Mutating a minibinder against a Saprospira adhesin head protein

The target is an auto-transporter adhesin head GIN domain-containing protein from Saprospira, possibly a single domain of it.

Target sequence: MKRIFYKLMIVFCLFASSALHAQASKIIHQSMTLDGAQTININVVGAKVEVKPSQGHRLMIETKIEIAVPSPRLLDFIVNQGRYNLVKEIDLATNELTVSSKKTNNVLMVKGKECMETLSYIFYVPEAVKFANNSTIQDLSTE

Starting binder sequence: MFLPDNTLIIEEVDDKIYSFFSKYIKEKDEYYFEAENGKRLYFKNTEENYKKLEKILLAFIKLLQ

The two are predicted to dock like this:
């Protein structure tokens, strides 16, 4: 009796441990024109942000997404809906470009349970913006 | 209120993935789920409905099929 119960407990614990490591991750890329902007504001919330210089003429964004569900297929579906895409707005009066998160959802639920999301961004900003009086780039994290 | 407004809900049934947005209606103290085709299922803001939320979603999916 106790040996059978102990073996069943061990098997159950192994399954529970596997569930604790159950995640899916994806890296996506976006590219945006600057449209003549001299200043770039980055307005994202709840994410780690890094800013790096680039040699090109476009704003390049690398987004790493991690969700607490072991299904790459579900993550691909959510990504393809555009949940994690950033949007740009330009103020033509100030020549200021703002890159921000969409205002679509506060929480993600999968199969009736809240799903934790971890986001990190790397923004590659053209150095050409700097020569126009070192445009202010809003850094939401310090490195 | 047991669900934040504008929650994205993902369900997988028979290898098909369904997505819904939940919205809260303050005036009636109700929620609705909105499917991708714009159809809505309304339910009252009660702890009982929150506890059986998955059953409500699966019933809604059957109606969408």
């Amino acid at each position: 009796m106790k040996r059978i119960f102990y073996k069943l407990m061990i098997v159950f614990c192994l399954f529970a441990s596997s569930a604790l490591h159950a995640q899916a991750s994806k890296i996506i890329h976006q590219s945006m024109t600057l449209d003549g902007a001299q200043t770039i504001n980055i307005n994202v919330v709840g994410a780690k942000v890094e800013v790096k210089p680039s040699q090109g003429h476009r704003l390049m964004i690398e987004t790493k997404i991690e969700i607490a569900v072991p299904s790459p297929r579900l993550l691909d579906f959510i990504v393809n809906q555009g949940r994690y895409n950033l949007v740009k707005e330009i103020d033509l009066a100030t020549n200021e470009l703002t890159v921000s998160s969409k205002k679509t959802n506060n929480v993600l639920m999968v199969k009736g349970k809240e799903c934790m999301e971890t986001l990190s961004y790397i923004f590659y900003v053209p150095e050409a913006v700097k020569f126009a009086n070192n445009s202010t780039i809003q850094d939401l994290s310090t490195e | 209120m047991f669900l934040p407004d504008n929650t994205l809900i993902i369900e997988e049934v028979d290898d098909k993935i369904y997505s819904f947005f939940s919205k809260y209606i303050k005036e009636k103290d109700e929620y609705y789920f909105e499917a991708e085709n714009g159809k809505r299922l309304y339910f009252k803001n009660t702890e009982e409905n929150y506890k059986k939320l998955e059953k409500i979603l699966l019933a809604f999916i059957k109606l969408l099929q």

All structures and binding effects described here are computer predictions, with no laboratory measurement behind them.

What happens with L8A, in the binder's first strand? The mutation is computed to be strongly unfavorable. L8 rests against the target's R83, N105 and L108 while its backbone hydrogen-bonds to V107 and M109. With alanine the binder has no reliable placement, which suggests that this strand pairing needs a larger side chain to support it.

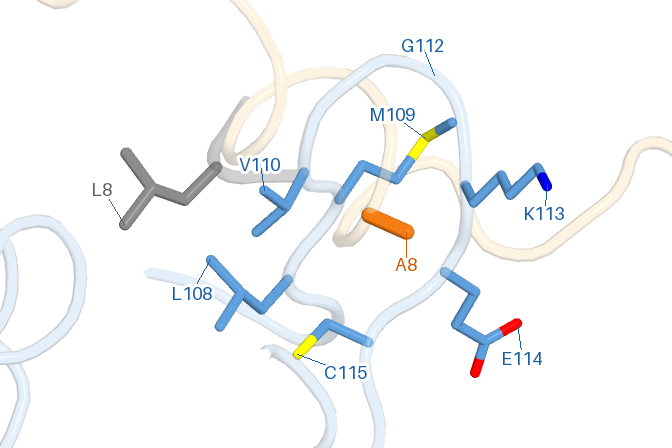
L8A overlaid on the starting pose near target L108, M109 and V110, with the old side chain gray, the new one orange and target residues blue. Each close-up shows one of several predicted models, with close polar atoms joined by dashes; some don't hold up in repeat predictions, and the text doesn't count them.

How does N6E, earlier in that strand, fare? Predicted binding is essentially unchanged. The backbone hydrogen bond shifts from the target's N106 to V107, and the binder's E54 loses its bond to target G112. Position 6 works through its backbone either way, which may explain the tolerance. The starting design remains the incumbent, the best so far.

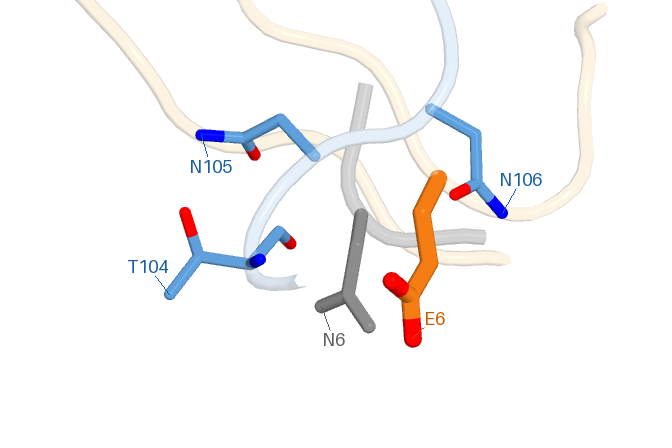
N6E beside target T104, N105 and N106.

What about E12D, at the strand's other end? It is computed to be very unfavorable. E12 forms a salt bridge with the target's R73, and the mutant has no dependable pose. Aspartate keeps the charge but is a carbon shorter, so reach probably matters.

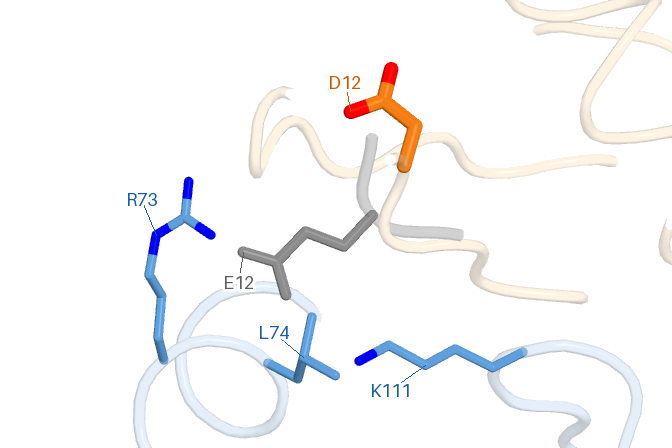
E12D overlaid on the starting pose near target R73, L74 and K111.

What do L8W and E11V do together? The pair is computed to be unfavorable, and the binder's position becomes uncertain. Tryptophan may crowd the space L8 fills. Valine cannot make the hydrogen bond that E11, lying along the target's K111, forms with the backbone of G112. Neither mutation can be blamed separately.

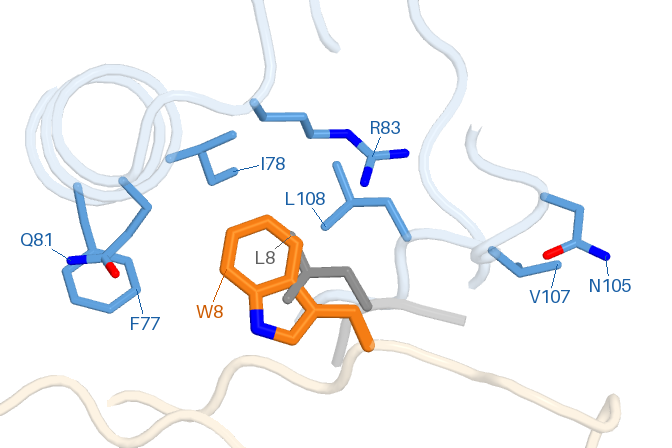
L8W among target F77, I78, R83 and L108.

How does L8T compare with the incumbent? The computed effect is strongly unfavorable, again without a settled pose. Threonine is short and polar, and probably fails to fill the space beside the target's L108 as leucine does.

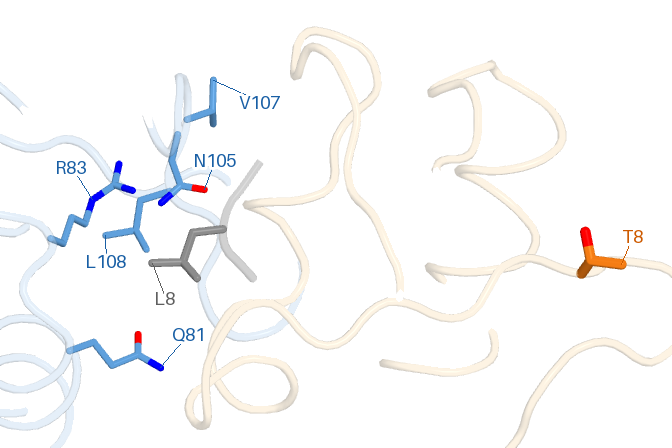
L8T overlaid on the starting pose near target R83, N105 and L108.

What comes of E36Q, in a binder loop? Computed binding stays about level. E36 hydrogen-bonds to the target's Q81, whereas glutamine only grazes Q81 and F77. That bond appears dispensable, and the incumbent stays.

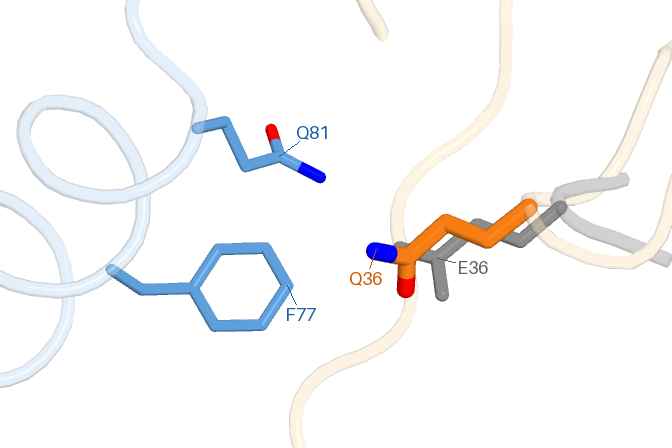
E36Q beside target F77 and Q81.

What does E11S do? It is computed to be unfavorable by a wide margin, and no clear pose emerges. Serine can hydrogen-bond, but it is probably too short to lie along the target's K111 and reach G112 as glutamate does.

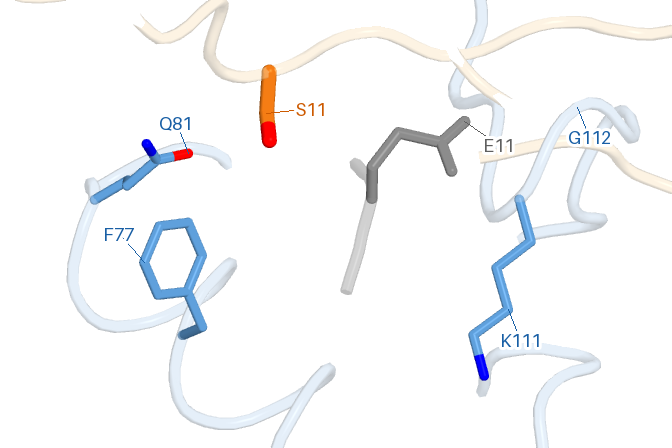
E11S overlaid on the starting pose near target K111 and G112.

And E11I with E54K, in the binder's helix? This combination is computed to be heavily unfavorable, leaving the placement unresolved. Both glutamates hydrogen-bond to the backbone of the target's G112. Replacing them also makes the binder more positive near the target's K111, a plausible cost, though the two effects cannot be separated.

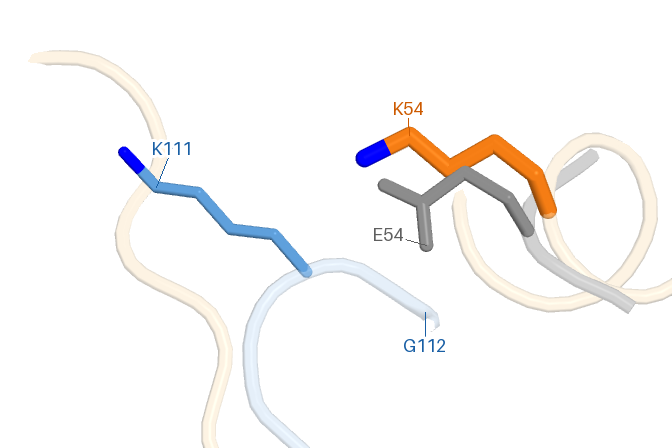
E54K overlaid on the starting pose near target K111 and G112.

How does D15E, in the loop between the binder's first two strands, turn out? The computed result is sharply unfavorable, with no trustworthy pose. D15 bonds to the target's R73 through its own backbone, which glutamate shares, so the contacts do not explain this. Aspartate may help shape the turn.

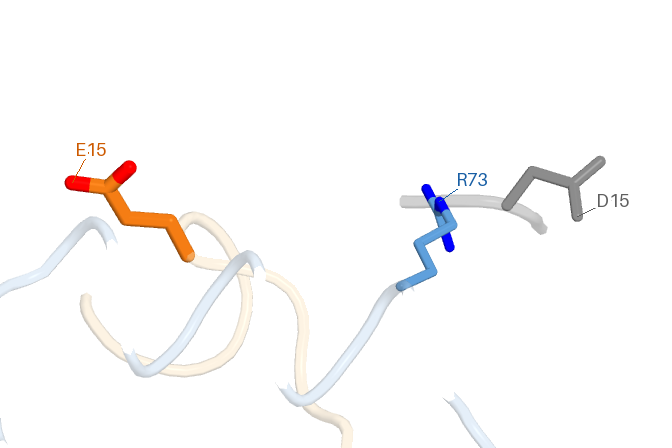
D15E overlaid on the starting pose near target R73.

What about I10L together with F21R, in the second strand? The pair is computed to be favorable and becomes the incumbent. Leucine keeps isoleucine's contacts with the target's F77 and I78 and its backbone bonds to M109 and K111, and it also reaches L108. Binder L8 and L53 gain contacts with target I78 and M109 respectively, while E54 loses its bond to G112. F21 only brushed the target's N105, and arginine now sits near the like-charged R83. Better hydrophobic packing is a plausible explanation, but neither mutation is tested alone.

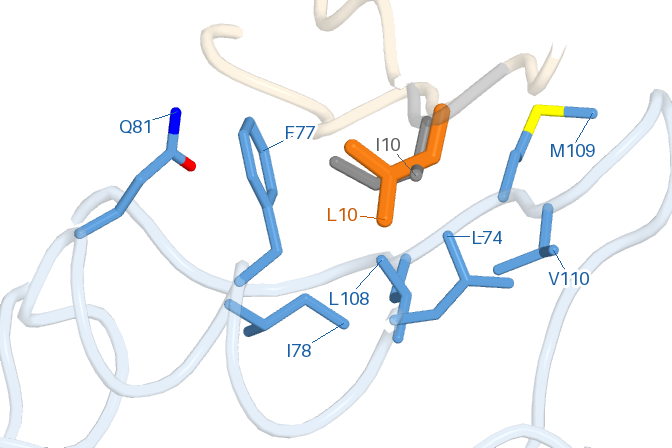
I10L among target L74, F77, I78 and L108.

What does E12R do to this design? The charge reversal is computed to be highly unfavorable, and the binder has no well-defined pose. A positive side chain replaces the salt-bridge partner of the target's R73 and probably repels it.

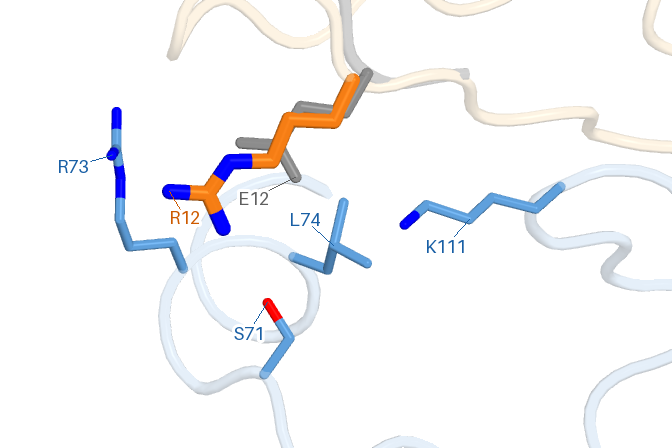
E12R near target S71, R73, L74 and K111.

How is L10R received? It is computed to be strongly unfavorable, with no convincing placement. L10 nestles among the target's F77, I78 and L108, where burying a charge would likely be costly.

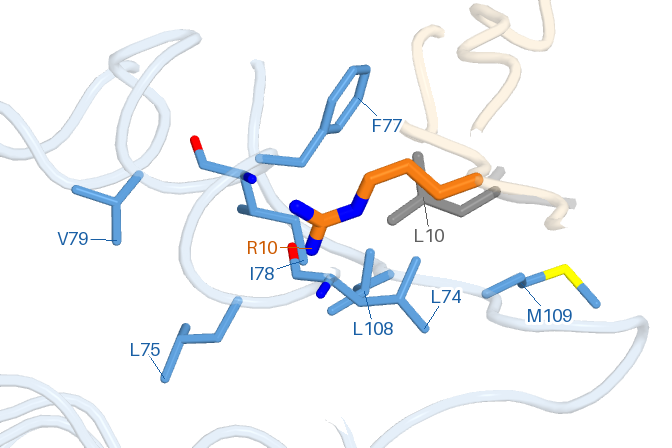
L10R overlaid on the incumbent's pose near target F77, I78 and L108.

What follows from the loop mutation D14G? It is computed to be favorable, and this mutant becomes the incumbent. D14 has no lasting target contact, and glycine only skims the target's R73. Binder R21 gains a hydrogen bond to the backbone of target T104, but L8 leaves I78 and E11 leaves K111 and G112. These shifts do not explain the gain, though glycine's flexibility may ease the turn.

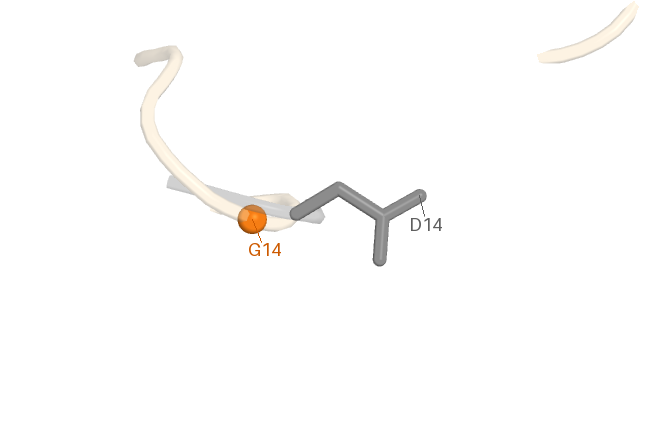
D14G, with no target residue close enough to draw.

Where does L8E land? The computed effect is unfavorable. Glutamate keeps the backbone bonds to the target's V107 and M109, still touches L108, and turns leucine's contact with R83 into a salt bridge. Binder P4 loses touch with target N106. The new charge pair apparently does not repay the loss of leucine's hydrophobic bulk.

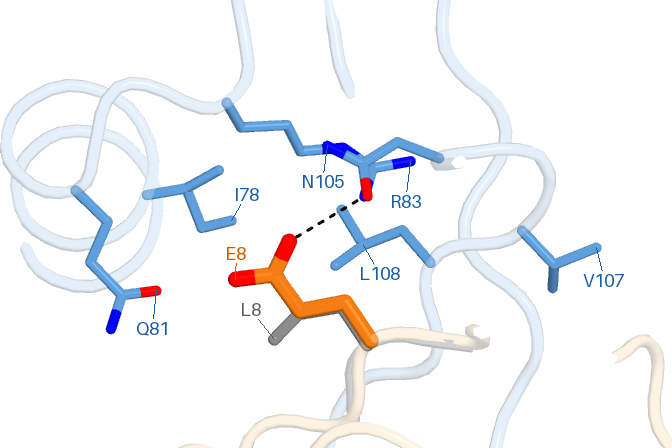
L8E among target R83, N105, V107 and L108.

What happens with E12F? This mutant is computed to be unfavorable. Phenylalanine leans against the target's L74 and K111, and binder N6 picks up target T104, but the salt bridge to R73 is gone. Packing seems a poor substitute for it.

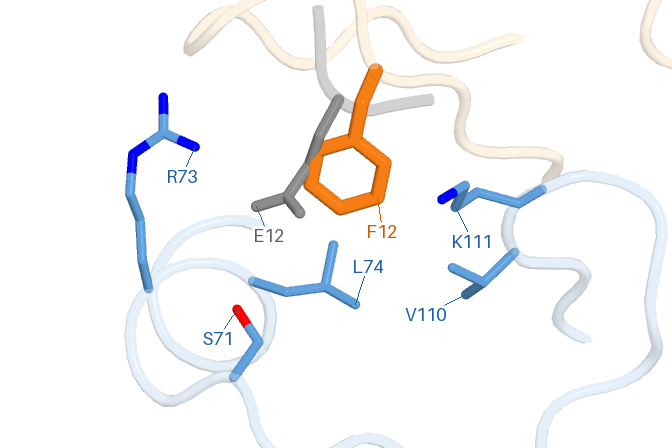
E12F near target R73, L74 and K111.

What about L3I, in the binder's opening loop? The swap is computed to be favorable and is carried forward. Both side chains rest on the target's M109. Binder L53 gains contact with target G112, while P4, R21 and E36 lose their links to N106, T104 and Q81 respectively. Isoleucine may fit M109 better, but the contacts give no clear reason.

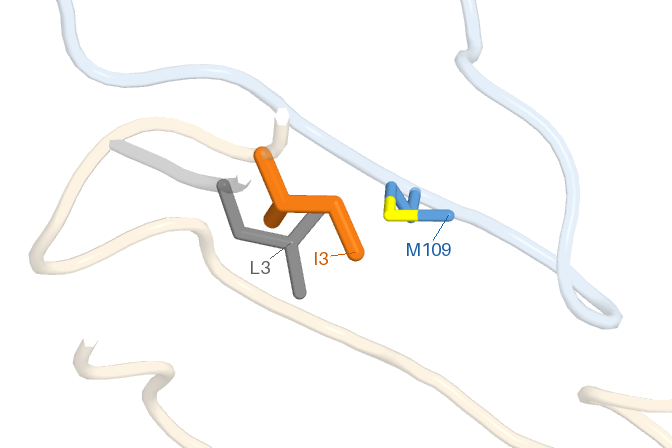
L3I beside target M109.

How do L10F and E12L fare together? Their joint effect is computed to be unfavorable. Phenylalanine keeps leucine's backbone bonds and its contacts with the target's L74, F77, I78 and L108. At position 12, leucine still touches target L74 but gives up R73. Binder Y50 and L53 gain target M109, and S19 leaves F77. The missing salt bridge is the likelier cause, given the other mutants at 12, though L10F may contribute.

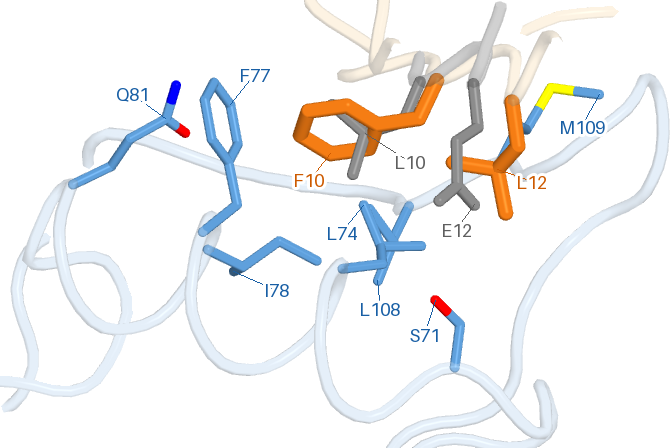
L10F and E12L near target L74, F77, I78 and L108.

What does L57H, in the helix, bring? An unfavorable change is computed. L57 has no persistent target contact, and histidine lightly meets the target's M109 and G112. Binder N6 and S19 gain links to target N106 and Q81, but L10 loses its backbone bond to K111 and L53 leaves G112. The polar ring may disturb the helix and the strand pairing nearby.

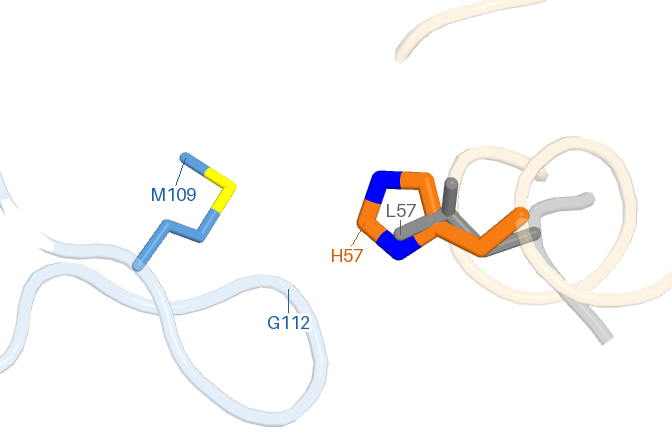
L57H near target M109 and G112.

What is the effect of G14Y? It is computed to be unfavorable. Tyrosine gives up glycine's faint contact with the target's R73 and finds no steady partner. Binder I3, L10 and E12 lose packing against target M109, L74 and R73 respectively, although L10 gains V110 and S19 bonds to Q81. As with aspartate, a side chain here may constrain the turn.

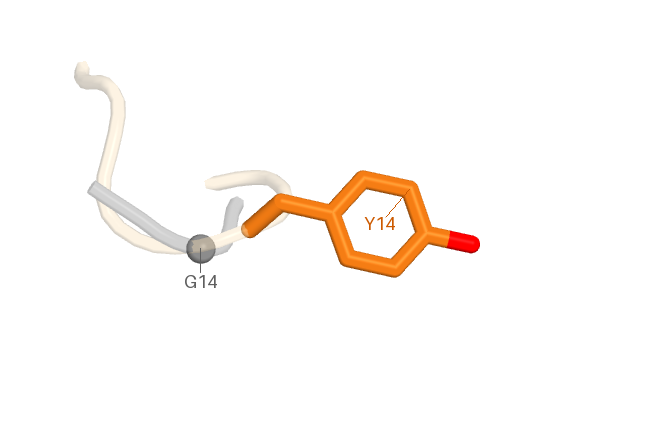
G14Y, with no target residue close enough to draw.

The best design carries L3I, I10L, D14G and F21R. It is computed to be far more favorable than the start, with a confidently predicted interface.

Final binder sequence: MFIPDNTLILEEVGDKIYSFRSKYIKEKDEYYFEAENGKRLYFKNTEENYKKLEKILLAFIKLLQ

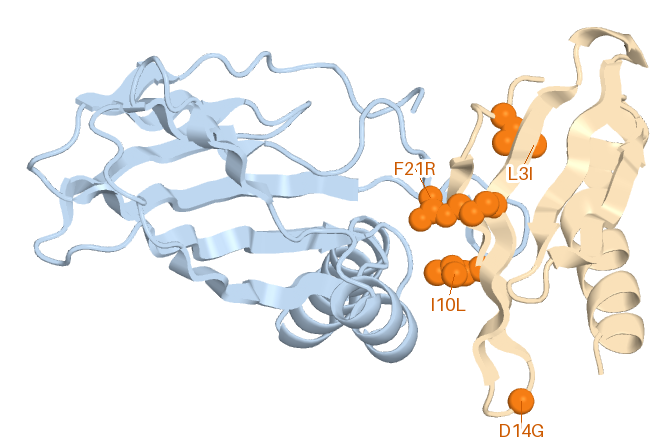
The final complex, with the target pale blue, the binder pale orange and the side chains that differ from the start as orange spheres.

For this target, the predictions favor a binder strand that pairs through positions 8 and 10 with the backbone of the target's V107, M109 and K111. They favor leucine at 8, beside target R83 and L108, and a hydrophobic residue at 10, against L74, F77, I78 and L108. Leucine is the best-supported choice at 10, although it arrives together with R21. Binder I17 also covers target L74 and F77, and isoleucine at 3 rests on M109.

Around that core, the predictions favor glutamate at binder position 12 to pair with the target's R73, glutamate at 11 near K111 and G112, and glycine at 14 followed by aspartate at 15 in the turn. Positions 6 and 36 tolerate the swaps tried. The predictions argue against small or charged residues at 8, arginine at 10, shortening the glutamate at 11 or 12, removing or reversing the charge at 12, tyrosine at 14, glutamate at 15 and histidine at 57.